How does a small protein loop get a grip on the side of a helix? On this bacterial acylphosphatase, the site spanned two helical stretches where nonpolar side chains lay among charged and polar ones. A binder had to cover the greasy patches without stranding the polar groups beside them.

The target sequence was: MSVNEAHIRVHLWIRGRVQGVFFRQSTWQRAQAIGGLRGWVRNLPDGRVEVLAQGTAPAVEALVTFCRQGPPQARVDQLERQDESPRADLAPFDMIA

The starting binder, a nanobody, was: QVQLVESGGGLVQAGGSLRLSCTASGRTISTDDVAWFRQAPGKERDRVSAIFGGGGVTWYHDSVKGRFTISRDNAKNTVYLQMNSLKPEDTAVYYCAAGKIVVGTGPSSYKYWGQGTQVTVSS

Here is the predicted structure of the unmutated complex.
């Protein structure tokens, strides 16, 4: 299902006050609300949040829009985005360690 | 003052169709996340369908996939729910709910609510 031209894959690194503010959990909840997304979100040891998301362009962009803002307690100072070719290697969107 | 107003409910025979409308005033909902919820007597308010702001991505509960279609008309500040092949179990009060960049799927995730419109499907 996941590796046709209609799907995109994006890799995000999010910097700011983004850990300890429910960013990871809220990203997961947003992905569940949207549906149809594969990938993951995790906290990095250096204080960033990392997201890998794959799905239709509208679904992925809806998740990216959330990540630019973050949950109410967060402050997003920078979001780095890398577009990647979609691959059939991701589970349904979830939080990972 | 933000107001969401649902319309289009009514009585319909099983197999029939209805189109619900949710029109907003006091707020432009063209980039909001908007969902339809329904509540049958004695049951909780459940999300039936959603449309997510900006991109037009949609979501449907499994019980309505293939029968219901959510859509948005930004010129009219209105979201629609086209309900086809209606069944008696679709009988409920249908509510429009909206918020900016909603996280989660439950009613507490949405800030703005309409008053509801009754849909009754007779067997």
């Amino acid at each position: 299902m996941s590796v046709n031209e209609a799907h995109i894959r994006v890799h995000l690194w999010i910097r700011g006050r983004v850990q300890g503010v429910f960013f990871r959990q809220s990203t997961w909840q947003r992905a569940q609300a949207i549906g149809g997304l594969r990938g993951w979100v995790r906290n990095l040891p250096d204080g960033r949040v990392e997201v890998l998301a794959q799905g239709t362009a509208p679904a992925v962009e809806a998740l990216v829009t959330f990540c630019r803002q973050g949950p109410p307690q967060a402050r997003v100072d920078q979001l780095e985005r890398q577009d990647e070719s979609p691959r059939a290697d991701l589970a349904p969107f979830d939080m990972i360690a | 003052q933000v107001q969401l107003v649902e319309s289009g409910g009514g009585l319909v025979q099983a197999g029939g169709s209805l189109r619900l409308s949710c029109t907003a005033s006091g707020r432009t909902i063209s980039t909001d996340d908007v969902a339809w919820f329904r509540q049958a007597p004695g049951k909780e308010r459940d999300r039936v369908s959603a449309i997510f702001g900006g991109g037009g991505v949609t979501w449907y509960h499994d019980s309505v996939k293939g029968r219901f279609t959510i859509s948005r008309d930004n010129a009219k500040n209105t979201v629609y729910l086209q309900m086809n092949s209606l069944k008696p179990e679709d009988t409920a009060v249908y509510y429009c709910a909206a918020g900016k960049i909603v996280v989660g799927t439950g009613p507490s995730s949405y800030k703005y609510w309409g008053q509801g419109t009754q849909v009754t499907v007779s067997s």

Residues are numbered sequentially along each chain, not by an antibody scheme. Every structure and every effect on binding here came from computation, not experiment.

At the start, the binder's CDR1 loop reached target Arg30, its CDR2 lay against target Ala33, Ile34, Pro58 and Ala59, and its CDR3 met target Arg30, Ala33 and Phe66. Framework Arg47 hydrogen-bonded to the backbone of target Ala33. Each mutant was built on the incumbent, the best design up to that point, and compared with it.

## Mutant 1: V57S

Binder Val57, in CDR2, rested against target Ile34, Pro58 and Ala59. With V57S in place, the binder was predicted to outperform the starting design by a wide margin. Serine stayed against Pro58 and Ala59 but let go of Ile34. A gain despite lost contact suggested that this spot suited a small side chain better than a branched, greasy one. V57S was carried forward.

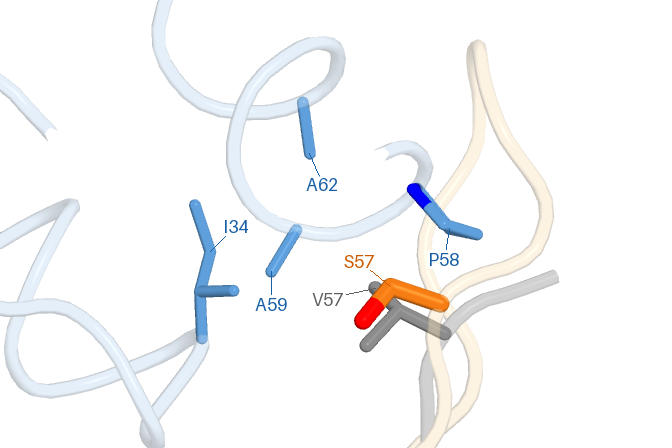
V57S beside target Ile34, Pro58, Ala59 and Ala62, with the old side chain gray, the new one orange and target residues blue. In every panel, a dashed line is a polar contact in that particular model; the description keeps to bonds found in a majority of the models.

## Mutant 2: D33Y

Binder Asp33, in CDR1, formed a salt bridge with target Arg30. The D33Y variant's predicted binding fell far below the incumbent's, and no reliable pose emerged. Tyrosine removed the negative charge and added a bulky ring, and this swap alone could not separate the two effects.

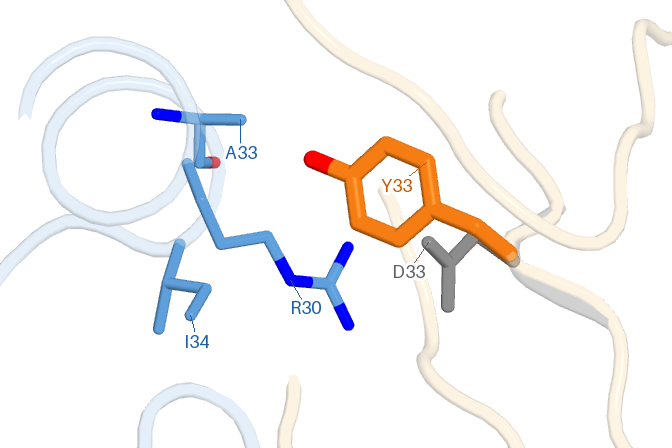
D33Y laid onto the earlier design's pose, with target Arg30, Ala33 and Ile34.

## Mutant 3: I101E

In CDR3, binder Ile101 leaned on target Phe66. The predicted call for I101E was sharply reduced binding. Glutamate still reached Phe66, but binder Thr105 lost its contact with target Ala33. Pressing a carboxylate against an aromatic ring probably cost it water without supplying a charged partner.

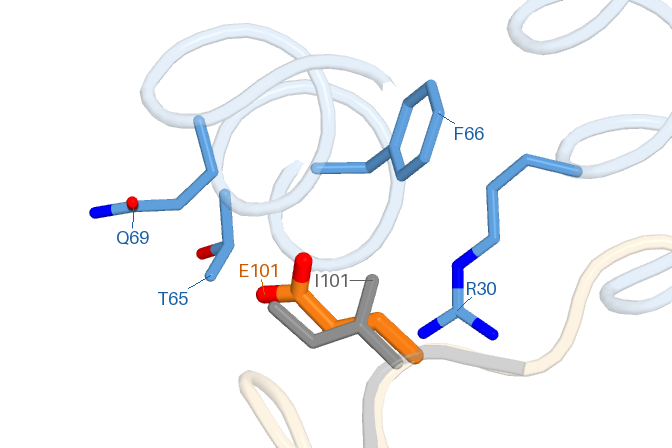
I101E with target Arg30, Thr65, Phe66 and Gln69.

## Mutant 4: G104L

Binder Gly104, also in CDR3, only grazed target Gln29 and Ala33. The G104L variant was expected to bind much more weakly than the incumbent. It could not be placed on the target with confidence, so any explanation was tentative: perhaps there was no room for leucine so close to the helix.

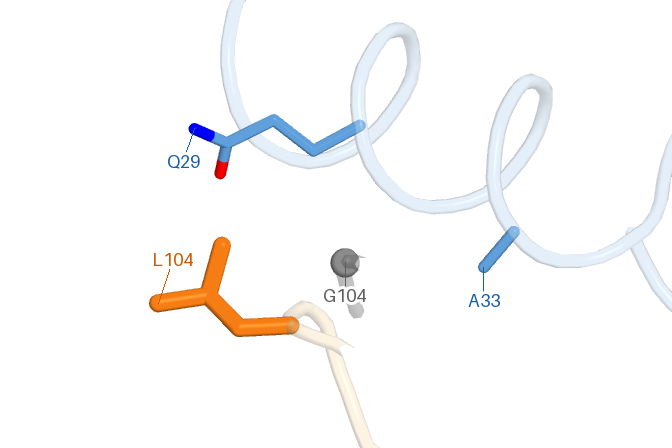
G104L near target Gln29 and Ala33.

## Mutant 5: G104S

G104S put a much smaller side chain on the same binder glycine, next to target Gln29 and Ala33. Computationally, this binder compared very unfavorably with the incumbent, and again its pose was uncertain. Either even serine was too big, or the loop needed a backbone conformation that glycine adopts more easily than other residues.

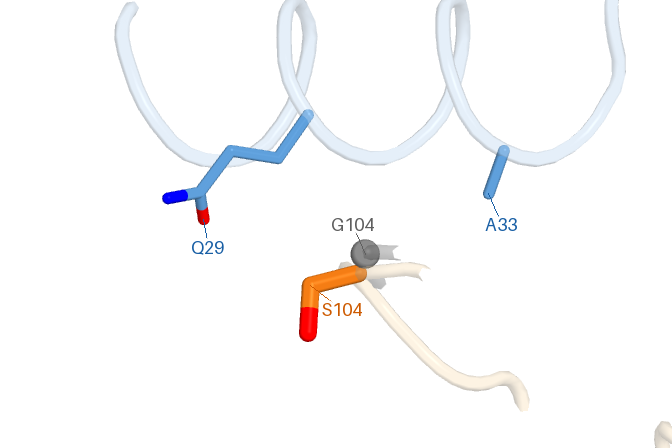
G104S near target Gln29 and Ala33.

## Mutant 6: D33N

D33N replaced the binder's salt-bridge partner for target Arg30 with a neutral amide. Against the target, this form was predicted to perform far worse than the incumbent, and it had no trustworthy pose. Asparagine is nearly the same size and shape as aspartate, so the result pointed to the charge itself.

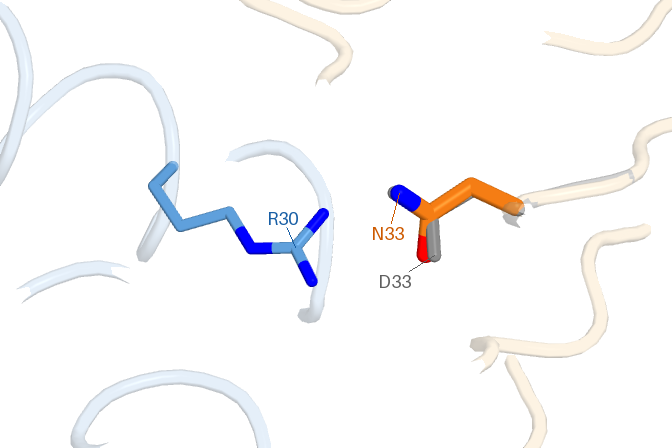
D33N superimposed on the earlier design's pose, with target Arg30.

## Mutant 7: F52W

Binder Phe52, in CDR2, lay against target Ala33 and Ile34. With F52W in place, the modelled binder badly underperformed the incumbent. No dependable pose was found. Tryptophan kept the aromatic character, so its larger ring system may simply not have fitted.

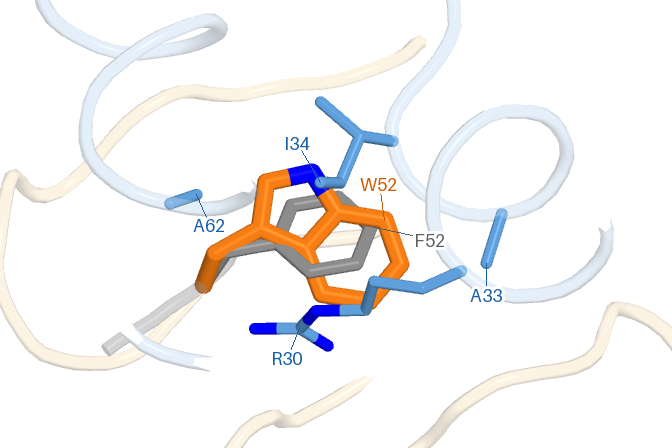
F52W laid onto the earlier design's pose, with target Arg30, Ala33, Ile34 and Ala62.

## Mutant 8: I101L

I101L exchanged binder Ile101, which touched target Phe66, for its isomer. This variant's predicted binding surpassed the incumbent's. Leucine kept Phe66 and also reached target Thr65 and Gln69. Moving the branch point one carbon outward apparently spread the same nonpolar bulk over more of the helix. I101L joined V57S in the incumbent.

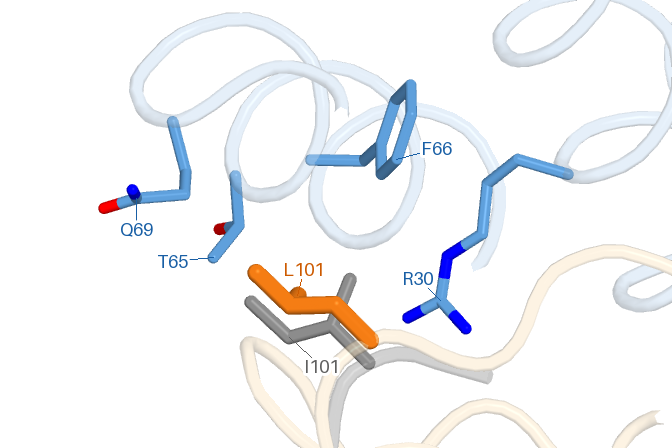
I101L with target Arg30, Thr65, Phe66 and Gln69.

## Mutant 9: W59N

Binder Trp59, in CDR2, brushed target Ala33, Ile34 and Gly35. The predicted call for W59N was essentially no change in binding. Asparagine made a hydrogen bond to the backbone of Ile34, which may only have replaced one with water or offset the loss of the ring. The incumbent kept its tryptophan.

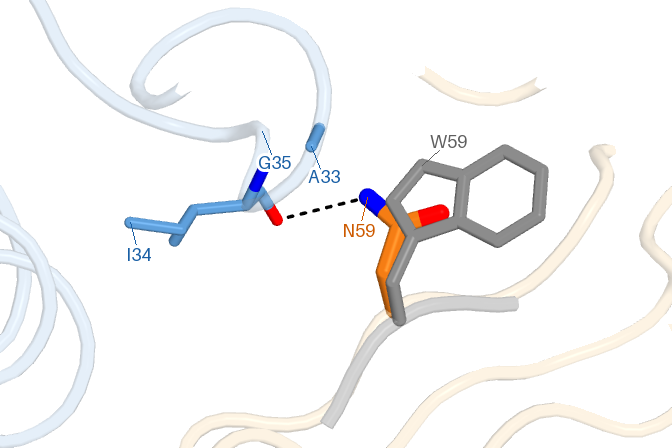
W59N beside target Ala33, Ile34 and Gly35.

## Mutant 10: F52A

F52A removed the binder ring that covered target Ala33 and Ile34. The variant was expected to bind more weakly than the incumbent. Alanine made only glancing contact with target Arg30 and Ala62. Binder Arg47 gained a hydrogen bond to the backbone of target Gln32, and binder Thr105 settled against that residue, while binder Leu101 lost target Thr65. The interface seemed to shift without making up for the missing ring.

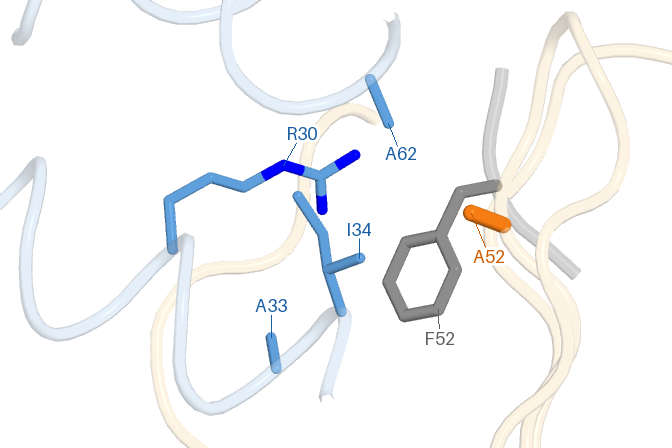
F52A with target Arg30, Ala33, Ile34 and Ala62.

## Mutant 11: F52Q

F52Q offered a polar side chain where binder Phe52 met target Ala33 and Ile34. In the calculation, this binder fared far worse than the incumbent. Yet glutamine looked busy, hydrogen-bonding to target Arg30 and the Ala33 backbone while touching Ile34. Binder Thr105 again picked up target Gln32, and binder Leu101 again lost target Thr65. The new bonds probably did not repay the cost of burying an amide where a nonpolar ring had fitted.

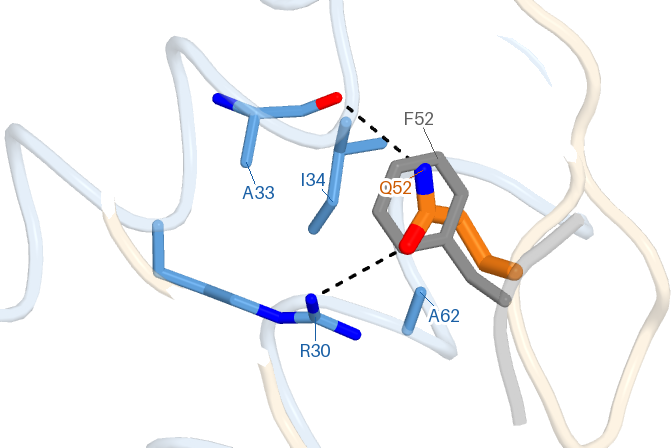
F52Q with target Arg30, Ala33, Ile34 and Ala62.

## Mutant 12: G104S

G104S was tried again, now in the I101L background, where binder Gly104 made a backbone-to-backbone hydrogen bond with target Gln29. This form was predicted to perform worse than the incumbent. Serine lost that bond and merely skimmed target Ala33, consistent with a side chain hindering the loop's close approach.

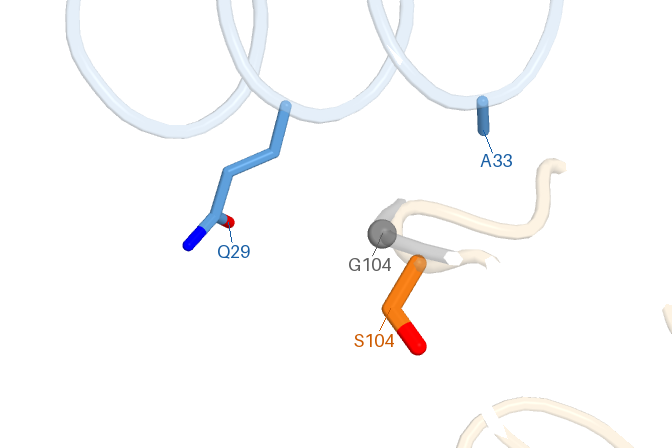
G104S in the newer background, near target Gln29 and Ala33.

## Mutant 13: V102I

Binder Val102, in CDR3, hydrogen-bonded through its backbone to target Arg30. With V102I in place, the binder roughly matched the incumbent in predicted binding. The bond persisted, as seemed reasonable for a main-chain interaction, and the extra carbon found no new partner. Valine was retained.

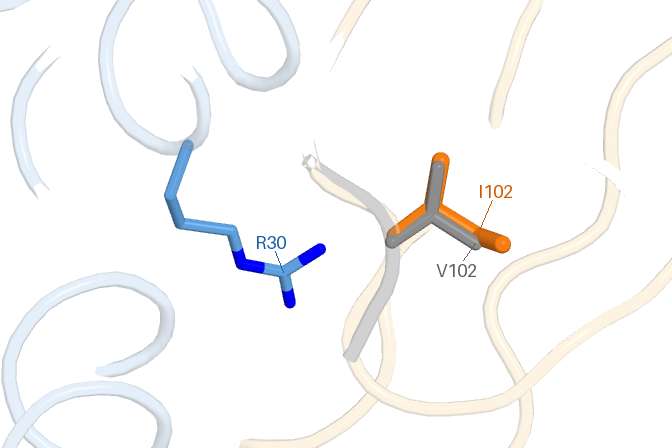
V102I beside target Arg30.

## Mutant 14: D33N

D33N was also repeated on the newer incumbent, in which binder Asp33 still paired with target Arg30. Its modelled binding trailed the incumbent's by a long way, once more without a convincing pose. The broader contact made by binder Leu101 evidently could not compensate for the missing charge.

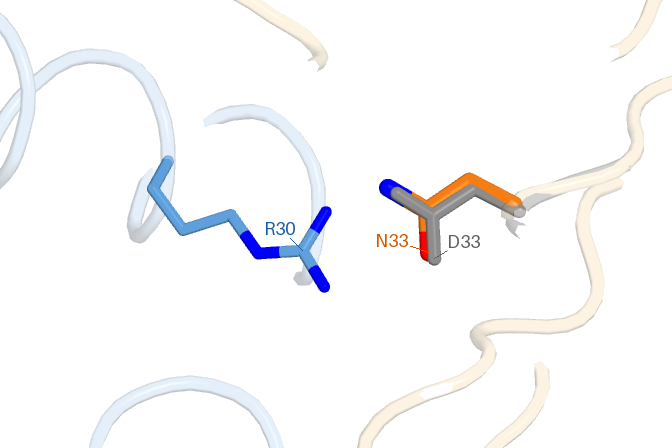
D33N overlaid on the earlier design's pose, with target Arg30.

## Mutant 15: S57I

Binder Ser57 sat against target Pro58 and Ala59. The predicted call for S57I was a large loss of binding. Isoleucine kept only Pro58, and across the interface binder Leu101 slipped off target Thr65. Together with the earlier valine, this suggested that branched bulk here kept the binder from seating well.

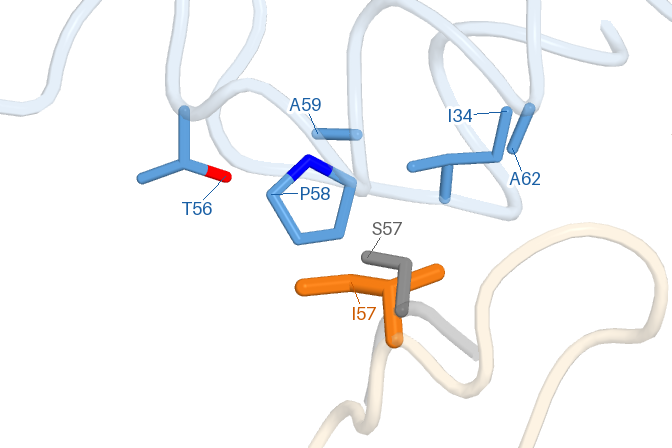
S57I with target Ile34, Thr56, Pro58, Ala59 and Ala62.

## Mutant 16: G54D

Binder Gly54, in CDR2, made only faint contact with target Thr65. The G54D variant was expected to bind less tightly than the incumbent. Aspartate found no lasting partner on the target. The contacts did not explain the loss, though reduced loop flexibility or repulsion from target Glu61 might have contributed.

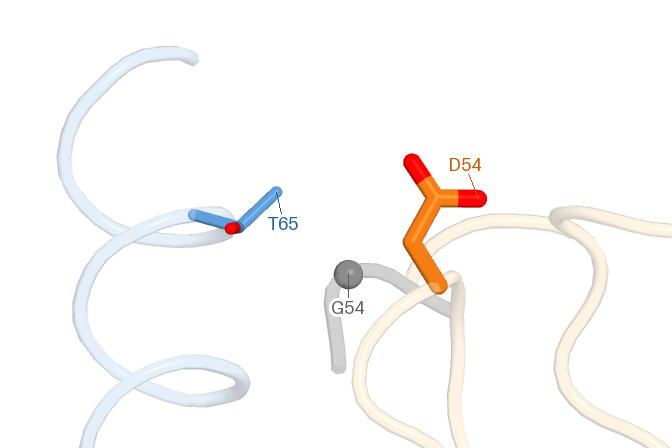
G54D near target Thr65.

## Mutant 17: G104W

G104W put the largest side chain on binder Gly104, whose backbone bonded to that of target Gln29. Computationally, the result compared very poorly with the incumbent. Tryptophan lay against target Trp28 and Gln29, but the backbone bond disappeared and binder Leu101 lost target Thr65. The new packing apparently came at the expense of CDR3's fit.

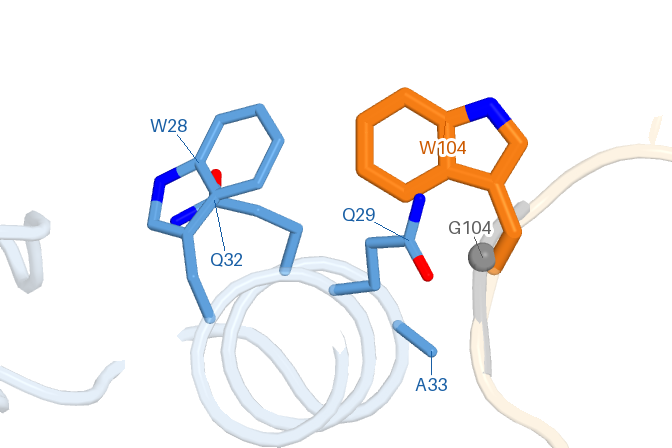
G104W with target Trp28, Gln29, Gln32 and Ala33.

## Mutant 18: G55F

Binder Gly55, in CDR2, scarcely reached target Pro58. The G55F form was predicted to perform better than the incumbent. Phenylalanine packed against Pro58 and target Glu61. Aromatic rings stack well on proline, and this one probably covered unused surface without disturbing the rest of the interface. G55F was carried forward.

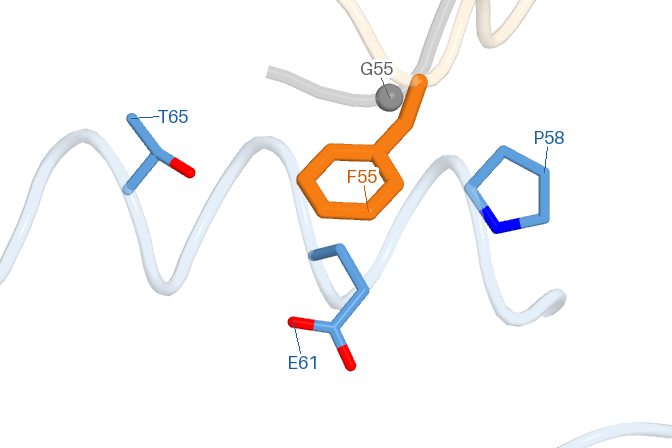
G55F with target Pro58, Glu61 and Thr65.

## Mutant 19: L101W

Binder Leu101 spanned target Thr65, Phe66 and Gln69. With L101W in place, the binder was predicted to fall far short of the incumbent. Tryptophan touched the same residues, so the contacts alone did not account for the drop. Its rigid bulk may have fitted them less comfortably. Leucine stayed.

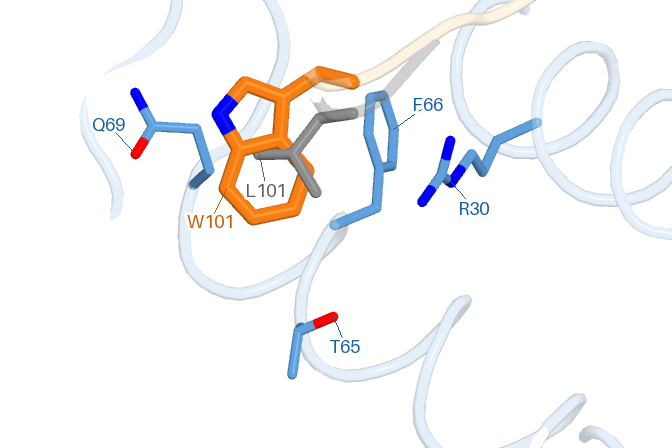
L101W with target Arg30, Thr65, Phe66 and Gln69.

## What the target asked of a binder

The best design overall was V57S+I101L+G55F, which had a confidently modelled interface and far better predicted binding than the start.

Its sequence was: QVQLVESGGGLVQAGGSLRLSCTASGRTISTDDVAWFRQAPGKERDRVSAIFGGFGSTWYHDSVKGRFTISRDNAKNTVYLQMNSLKPEDTAVYYCAAGKLVVGTGPSSYKYWGQGTQVTVSS

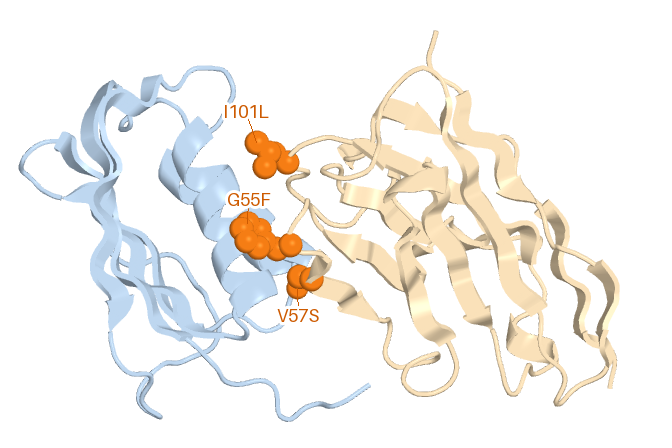
The whole final complex, with the target pale blue, the binder pale orange and the side chains that differ from the start as orange spheres.

The predictions favored a negative charge at binder position 33, facing target Arg30, with nonpolar packing nearby: phenylalanine at binder 52 on target Ala33 and Ile34, and leucine at binder 101 across target Thr65, Phe66 and Gln69. Around target Pro58, they favored a small serine at binder 57 and an aromatic ring at binder 55.

They also favored glycine at binder 104, whose backbone bonded to target Gln29. Binder Val102 bonded to target Arg30 through its backbone and tolerated isoleucine, while binder 59 accepted tryptophan or asparagine. Binder Arg47, on target Ala33, and Val103, on target Gln29, Arg30 and Phe66, completed the interface but were never varied.

On the binder, the predictions argued against losing the charge at 33, any tested side chain at 104, aspartate at 54, branched bulk at 57, alanine or glutamine at 52, glutamate at 101, and tryptophan at either 52 or 101. Added hydrogen bonds or extra bulk did not by themselves improve predicted binding; what seemed to count was a side chain that matched the shape and polarity of its patch.